Q: The target is the regulatory subunit of cAMP-dependent protein kinase.

Target sequence: MYEAFLEEVPLLSSLKPYERSKIADALDTIKYPAEHTIIAEGDPGDAFYLLESGEAAAYKRGIDGPTKHYKRGDYFGELALLDDKPRQASVIAKTDVKVAQLGRDGFKRLLGPVEDIMRRTEYGVPEGQTKLEASEE

Starting minibinder: SPPAAAVEEELERLRRLYRMLRVLLRVLRRLIERFRRGENSAKYRKYQRLYSKLMRLKRRVEALIREAEARIREERAREQ

Folding the sequences together gives this model.
């Protein structure tokens, strides 16, 4: 199908070595000791996390005890990259933890190469046709 | 060409990024559905545009993963 073909653009035609390096380096792997505050409620959202090992918990002002528990494979903070809202809860390591972190700056750097490719291949596409790309999943 | 250990580290980073992109896309899909029925069409269009960008990024990352996997296979074949 033509749409599938466009999505399968061969690797040989698409990325400069610099862009590959920026994509591969977009994530940090960070270890935090038990009791470290990873996210503080009210702070500006600037990163998204995937919990790779250990346990963490969310806490909100005015509520006793944790409001959510996180274990390996769980994620938190994703709305910081999708919407500009303050942190809705604190997230605190319960054990030593290891996380993958995607910060706002890394996220912006990732979108640069995508925007360049979109401008070269899809410029002038009306906003309504964005639904067709969204449905190709 | 970079040493095999460097390619393997790059592959692990790309796989982590791929997993995180899948999460972001899942969340965006839910947000798009929520705001399709709501009063805020500006947020609906914002999330649709971001979804398109992240889908393309996911496919680029997938292609890089395939390339890294192929490079590792070629290096192992040359050593044997």
């Amino acid at each position: 199908m033509y749409e599938a073909f466009l999505e399968e653009v061969p690797l040989l035609s698409s990325l400069k070595p610099y862009e590959r390096s920026k994509i591969a380096d977009a994530l940090d792997t960070i270890k935090y000791p038990a009791e470290h505050t990873i996210i503080a409620e009210g702070d500006p959202g600037d990163a998204f996390y995937l919990l790779e090992s250990g346990e963490a918990a969310a806490y909100k002002r005015g509520i006793d005890g944790p409001t959510k528990h996180y274990k390996r494979g769980d994620y938190f903070g994703e709305l910081a990259l999708l919407d500009d809202k303050p942190r809705q809860a604190s997230v605190i390591a319960k054990t030593d933890v290891k996380v993958a972190q995607l910060g706002r700056d890394g996220f912006k750097r990732l979108l640069g190469p995508v925007e360049d490719i979109m401008r070269r291949t899809e410029y002038g596409v009306p906003e309504g046709q964005t639904k067709l790309e969204a449905s190709e999943e | 060409s970079p040493p095999a250990a460097a390619v393997e580290e790059e592959l692990e980073r790309l796989r982590r990024l791929y997993r995180m992109l899948r999460v972001l896309l899942r969340v965006l899909r839910r947000l798009i559905e929520r705001f399709r029925r709501g009063e805020n069409s500006a947020k609906y269009r914002k999330y649709q545009r971001l979804y398109s960008k992240l889908m393309r990024l996911k496919r680029r990352v997938e292609a890089l993963i395939r390339e890294a996997e192929a490079r590792i296979r070629e290096e192992r074949a040359r050593e044997q």

A: All structures and binding effects here, however plausible, are computed rather than measured.

Q: What do Val27→Phe and Arg59→Tyr do to the starting binder? Val27, in helix 1, rests against target Glu78 and Leu82; Arg59, in helix 2, grazes target Glu8.

A: Predicted affinity decreases, so the start remains the reference. Phe27 trades Leu82 for target Tyr75, and Tyr59 makes no lasting contact. The ring may fit poorly, though either replacement could be responsible.

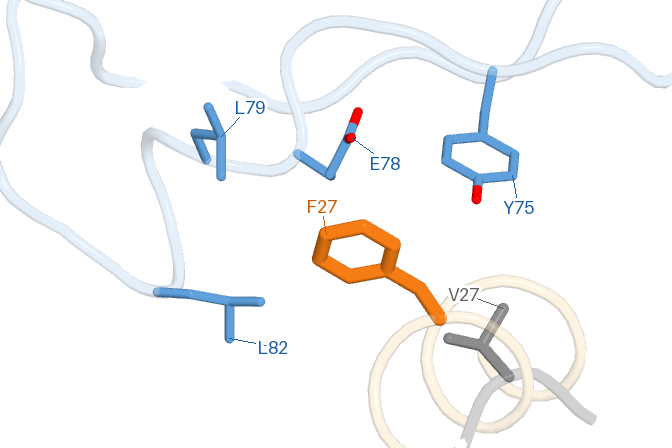
Val27→Phe near target Tyr75, Glu78 and Leu82, with the old side chain gray, the new one orange and target residues blue. Only one of the repeated predictions is pictured each time, with dashes for its possible hydrogen bonds; the text counts only contacts that most of the models share.

Q: And Val23→Ile, where helix 1 meets target Phe48 and Tyr75?

A: It is computed to be favorable and joins the reference. Isoleucine keeps both aromatic partners, and its extra carbon probably fills the space against them better.

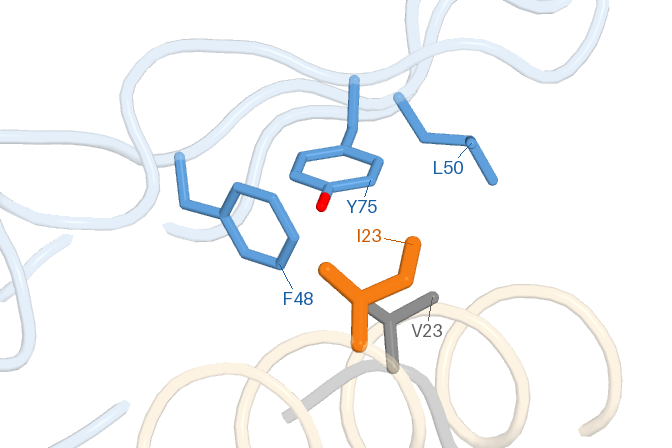
Val23→Ile beside target Phe48, Leu50 and Tyr75.

Q: What about Met20→Ile with Arg66→Tyr? Met20 reaches from helix 1 to target Leu27, Phe48, Tyr49, Leu50, Ala100 and Leu102; Arg66, in helix 2, has no stable partner.

A: The pair comes out behind in the prediction. Ile20 loses Tyr49, Ala100 and Leu102, while Tyr66 stays unengaged. A shorter, branched side chain probably cannot reach as far into this hydrophobic pocket.

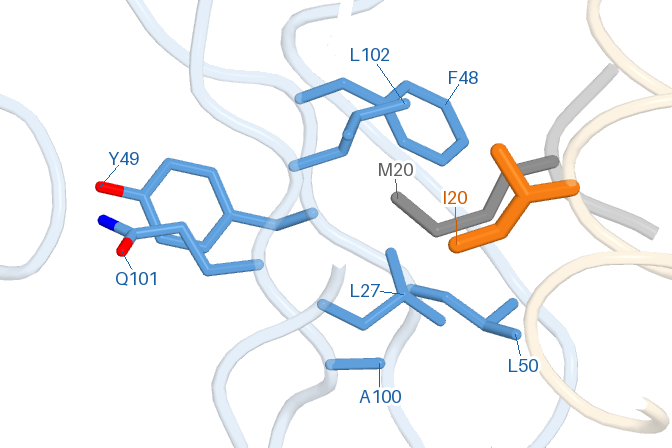
Met20→Ile among target Leu27, Phe48, Tyr49, Leu50, Ala100 and Leu102.

Q: Next come Arg13→Lys and Leu17→Ile in helix 1, with Lys53→Met and Ala63→Glu in helix 2. Arg13 bonds to the target's Ala24 backbone and Asp25, Leu17 touches target Ile23, Leu27 and Leu110, Lys53 brushes target Leu111 and Glu115, and Ala63 is free.

A: Predicted affinity increases, and all four enter the reference. Lys13 lies against target Ala24 and Leu27, Ile17 loses Leu110, and Glu63 stays free. Met53 settles onto target Val114, Glu115 and Met118. That largely nonpolar packing may help, but no replacement can be credited alone.

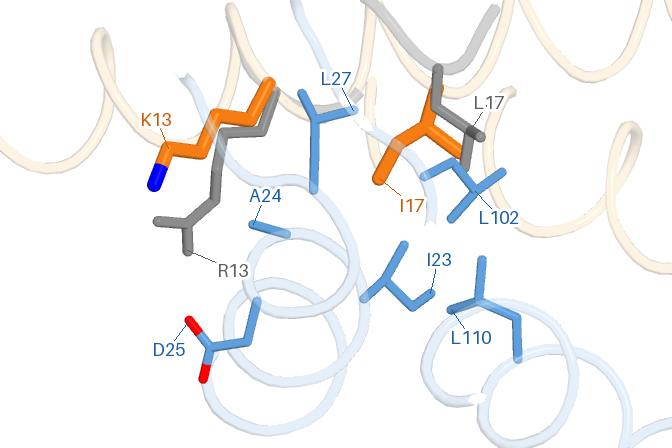
Leu17→Ile and Arg13→Lys near target Ile23, Ala24, Asp25, Leu27 and Leu110.

Q: How do Leu24→Ile and Val27→Ala fare in helix 1? Both old residues touch target Glu78 and Leu82, and Leu24 also meets target Phe48 and Phe107.

A: They are computed to be unfavorable. Ile24 loses Glu78 and Phe107, Ala27 only skims the surface, and binder Tyr47 loses its hydrogen bond to target Asp83. The patch is probably underfilled.

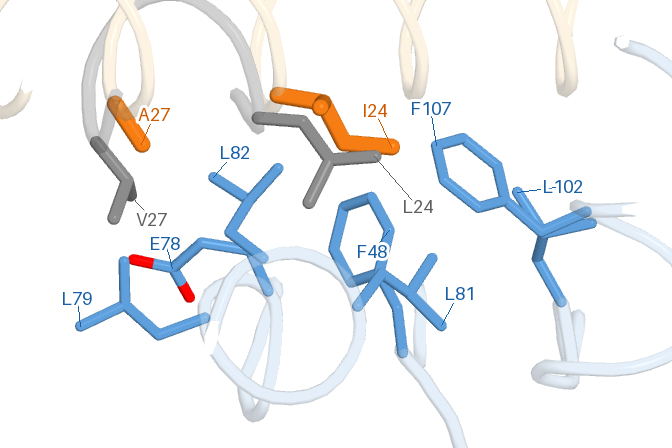
Leu24→Ile and Val27→Ala near target Phe48, Glu78, Leu82 and Phe107.

Q: Consider Arg16→Lys in helix 1, with Gln48→Phe, Arg49→Tyr and Tyr51→Ile in helix 2. Arg16 pairs with target Glu52 near Lys98, Arg49 pairs with target Glu115 and Glu122, and the others lack stable partners.

A: Predicted affinity decreases sharply, with no reliable placement of the binder. Tyrosine cannot replace Arg49's salt bridges, which may matter, but the cause is unresolved.

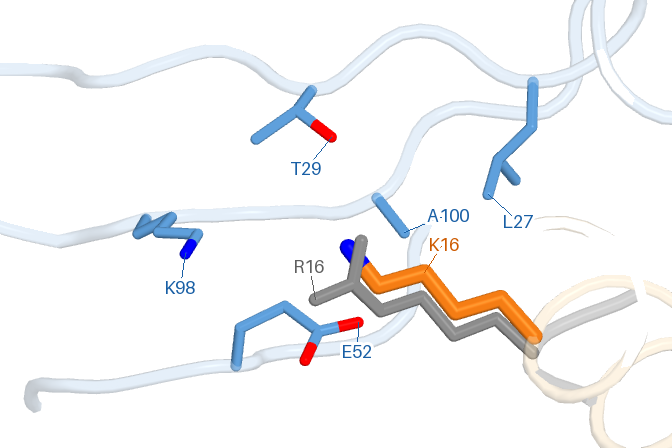
Arg16→Lys overlaid on the reference pose, near target Leu27, Glu52 and Lys98.

Q: What of Glu10→Arg, Val27→Arg and Leu28→Glu in helix 1, plus Leu64→Tyr in helix 2? Glu10 pairs with target Arg20, Val27 and Leu28 cover target Leu82, and Leu64 meets target Lys16, Glu19 and Arg20.

A: This variant comes out far behind in the prediction, its position uncertain. Arg10 would face a like charge, and charged groups would crowd the nonpolar Leu82; either could hurt.

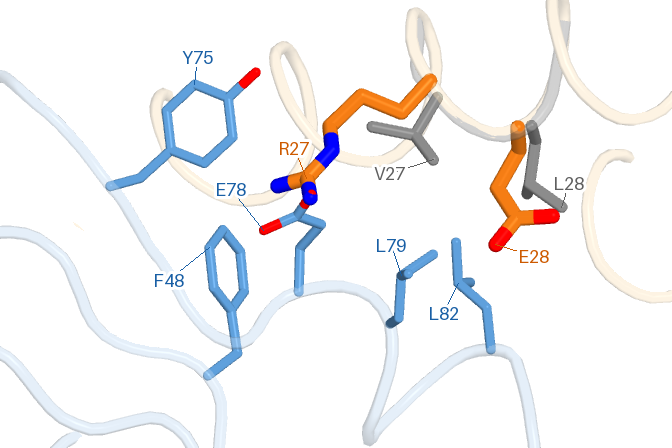
Val27→Arg and Leu28→Glu overlaid on the reference pose, near target Glu78 and Leu82.

Q: And Lys46→Arg alone? This helix 2 lysine hydrogen-bonds to the target's Leu82 backbone and forms a salt bridge with its Asp83.

A: It is computed to be strongly unfavorable, and no dependable complex emerges. Arginine keeps the charge, so the contacts do not explain so large a drop.

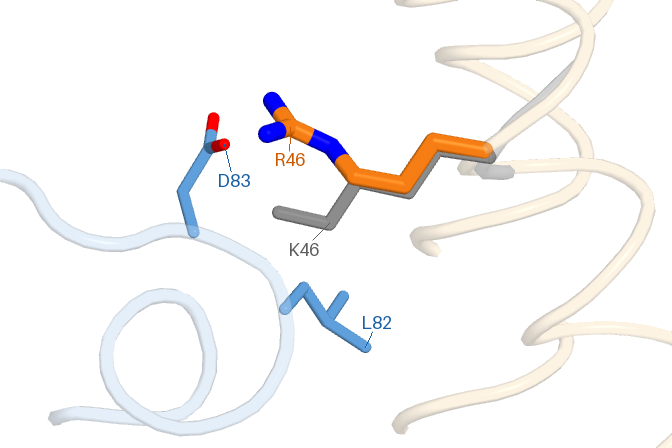
Lys46→Arg overlaid on the reference pose, beside target Leu82 and Asp83.

Q: Take Glu10→Asp and Ile23→Val in helix 1, with Leu57→Ile and Glu67→Arg in helix 2. The old residues meet target Arg20 and Ser21, Phe48 and Tyr75, Leu110 and Val114, and Lys16, respectively.

A: Predicted affinity decreases steeply, leaving the binding mode unclear. Val23 undoes an earlier gain, and Arg67 may repel target Lys16, but the effects cannot be separated.

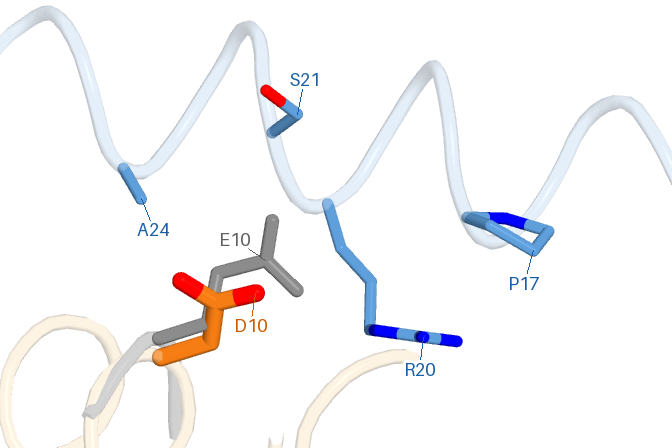
Glu10→Asp overlaid on the reference pose, near target Arg20 and Ser21.

Q: What does Leu57→Phe do by itself, where helix 2 presses against target Leu110 and Val114?

A: It comes out far behind in the prediction, without a trustworthy placement. The site is nonpolar, but a rigid ring is probably too bulky for it.

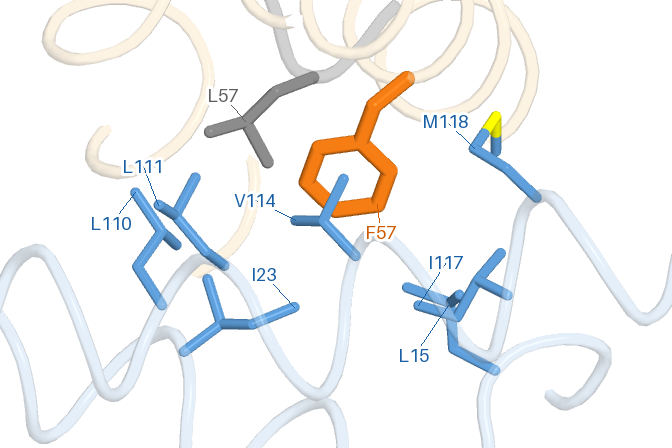
Leu57→Phe near target Leu110, Leu111 and Val114.

Q: How about Met20→Phe with Leu64→Tyr? Met20 occupies the pocket of target Phe48, Tyr49, Leu50 and Leu102, while Leu64 lies along target Lys16, Glu19 and Arg20.

A: The pair is computed to be very unfavorable, and the binder finds no definite position. Phenylalanine may lack the flexibility this pocket needs, although Tyr64 also appears in an earlier steep loss.

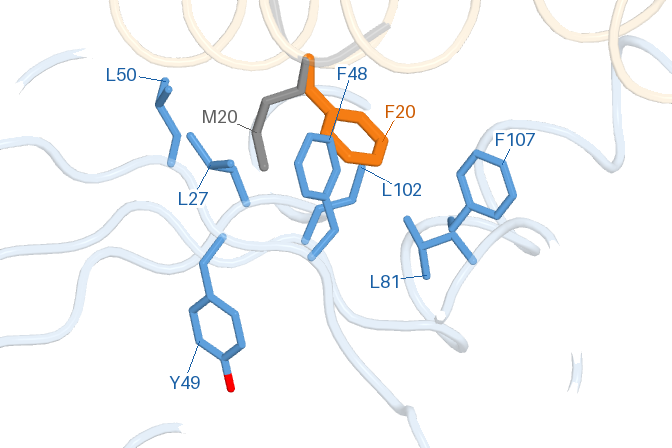
Met20→Phe overlaid on the reference pose, among target Phe48, Tyr49, Leu50 and Leu102.

Q: And Arg16→Leu with Arg30→Glu, both in helix 1? Arg16 touches target Leu27 and pairs with target Glu52, close to Lys98; Arg30 has no stable partner.

A: This variant comes out ahead in the prediction and becomes the reference. Leu16 still touches Leu27 and Glu52, binder Met20 regains target Ala100, and Glu30 stays free. Relieving repulsion from Lys98 may outweigh the lost salt bridge, though Glu30 could also contribute.

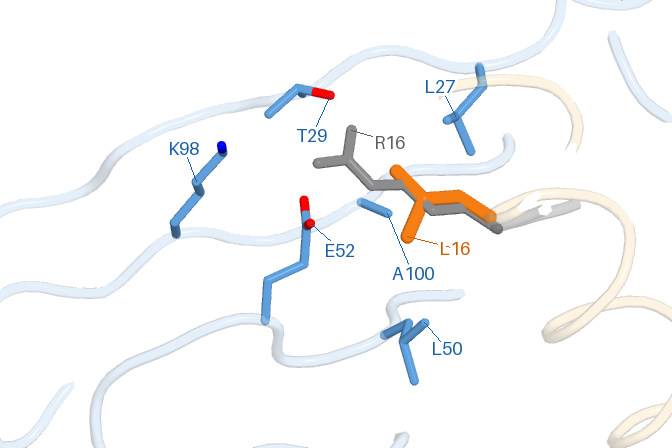
Arg16→Leu near target Leu27, Glu52 and Lys98.

Q: What follows from Leu31→Val in helix 1 and Leu57→Met in helix 2? Leu31 grazes target Leu82, and Leu57 contacts target Leu110 and Val114.

A: Predicted affinity decreases. Met57 keeps both partners, but Val31 loses touch, and binder Lys46 loses its bonds to target Leu82 and Asp83. Loosening around Leu82 may be responsible.

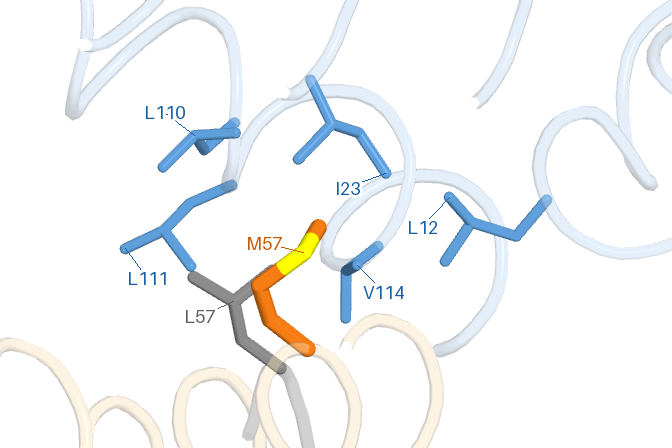
Leu57→Met near target Leu110, Leu111 and Val114.

Q: What about Glu10→Ser and Leu24→Asn in helix 1? Glu10 pairs with target Arg20, and Leu24 nestles among target Phe48, Glu78, Leu82 and Phe107.

A: They are computed to be strongly unfavorable, with no credible docking. Serine gives up the salt bridge, and asparagine would put a polar amide in mostly greasy surroundings; both probably cost something.

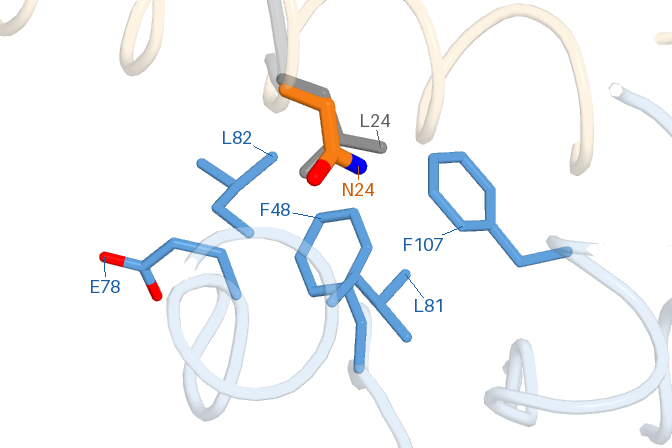
Leu24→Asn overlaid on the reference pose, among target Phe48, Glu78, Leu82 and Phe107.

Q: How does Lys46→Arg fare on the present reference, where the lysine still holds target Leu82 and Asp83?

A: Predicted affinity is essentially unchanged, and lysine stays. Arg46 makes no lasting contact, so those bonds appear dispensable here. That casts doubt on reading the earlier drop as a need for lysine.

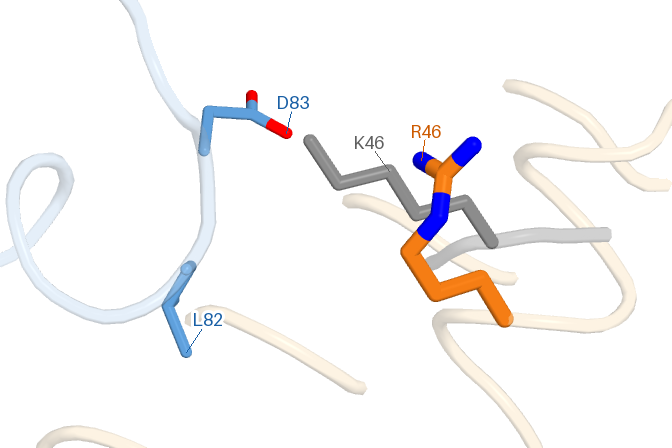
Lys46→Arg beside target Leu82 and Asp83.

Q: And Lys46→Ala, at that same contact, with Leu50→Met, whose leucine leans from helix 2 onto target Leu82?

A: The pair comes out level in the prediction and is not kept. Ala46 loses the polar bonds, while Met50 shifts to target Phe107 and Leu111, perhaps exchanging one hydrophobic contact for a comparable one.

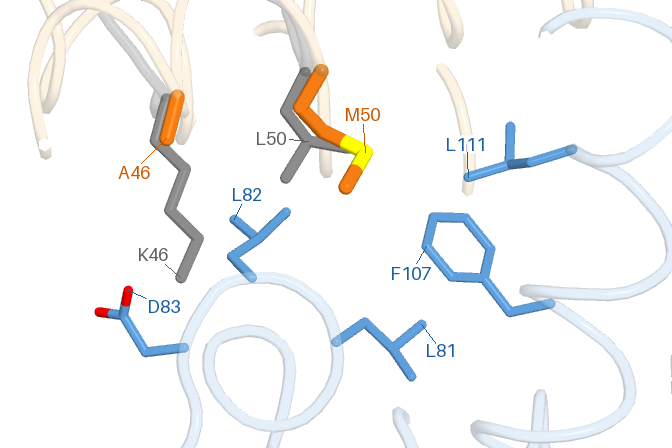
Leu50→Met and Lys46→Ala near target Leu82, Asp83, Phe107 and Leu111.

Q: What does Leu54→Thr do, where helix 2 meets target Phe107 and Leu111?

A: It is computed to be about neutral, so leucine remains. Thr54 only brushes those residues, but binder Leu21 now reaches Phe107 and binder Leu57 reaches Leu111, possibly compensating.

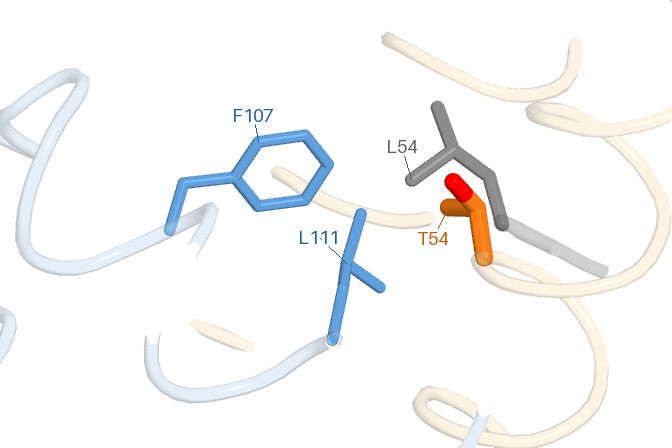
Leu54→Thr beside target Phe107 and Leu111.

Q: And Tyr47→Gln, at the helix 2 tyrosine that hydrogen-bonds to target Asp83?

A: Predicted affinity hardly moves, and the reference stands. Binder Gln47 and Lys46 both lose Asp83, while binder Leu24 and Leu31 gain target Leu81 and Leu82, respectively. That packing may offset the lost polar bonds.

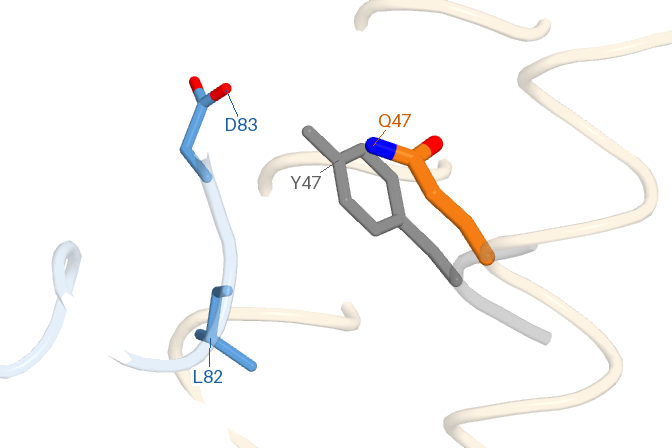
Tyr47→Gln near target Leu82 and Asp83.

Q: What about Arg56→Gln, where helix 2 lies against target Val114 and Met118?

A: It comes out even in the prediction and is not adopted. Gln56 keeps Val114 but loses Met118, suggesting that neither that contact nor the charge contributes much.

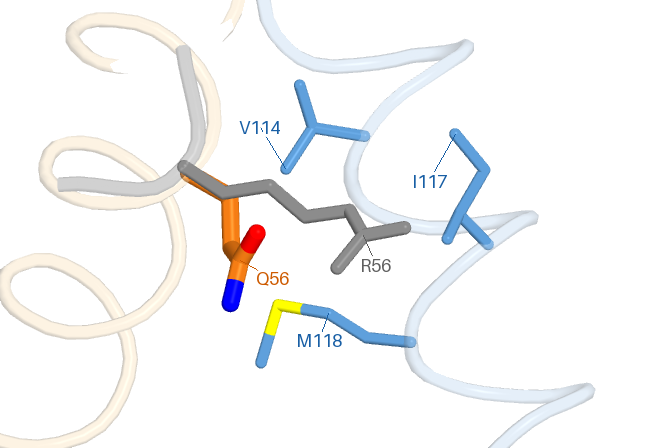
Arg56→Gln near target Val114, Ile117 and Met118.

Q: Which design is best overall?

A: The reference carrying Arg13→Lys, Arg16→Leu, Leu17→Ile, Val23→Ile, Arg30→Glu, Lys53→Met and Ala63→Glu. It comes out far ahead of the start in the prediction, with a confidently modelled interface.

Its sequence: SPPAAAVEEELEKLRLIYRMLRILLRVLRELIERFRRGENSAKYRKYQRLYSMLMRLKRRVEELIREAEARIREERAREQ

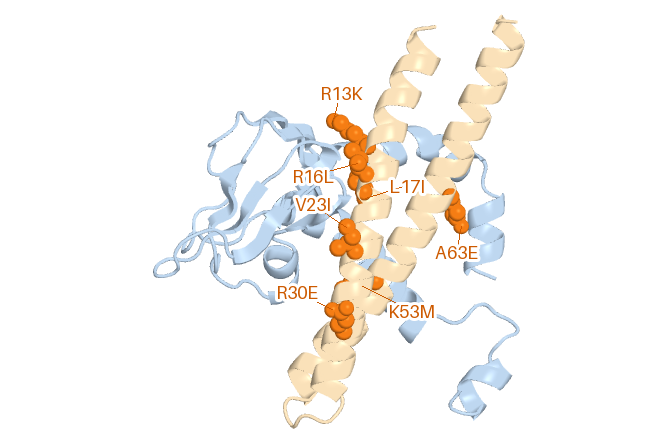
The final complex, target pale blue and binder pale orange, with side chains that differ from the start as orange spheres.

Q: What does this target want from a binder?

A: The predictions favor closely fitted, nonaromatic hydrophobic side chains. On helix 1, that means flexible Met20 in the pocket around target Phe48 and Leu102, Ile23 against target Phe48 and Tyr75, and Leu24 and Val27 over target Leu82. On helix 2, it means Leu57 against target Leu110 and Val114. Leu16 and Met53 also suit the predictions, though only the gain from Ile23 is isolated.

Binder Glu10 and Glu67 complement target Arg20 and Lys16 and seem worth keeping, while positions 46, 47, 54 and 56 tolerate change in the best design. The predictions disfavor phenylalanine at 57 and, on evidence from combined replacements, rings at 20, 27 and 64, underfilling at 20 and 27, and polar or charged groups at 24, 27 and 28.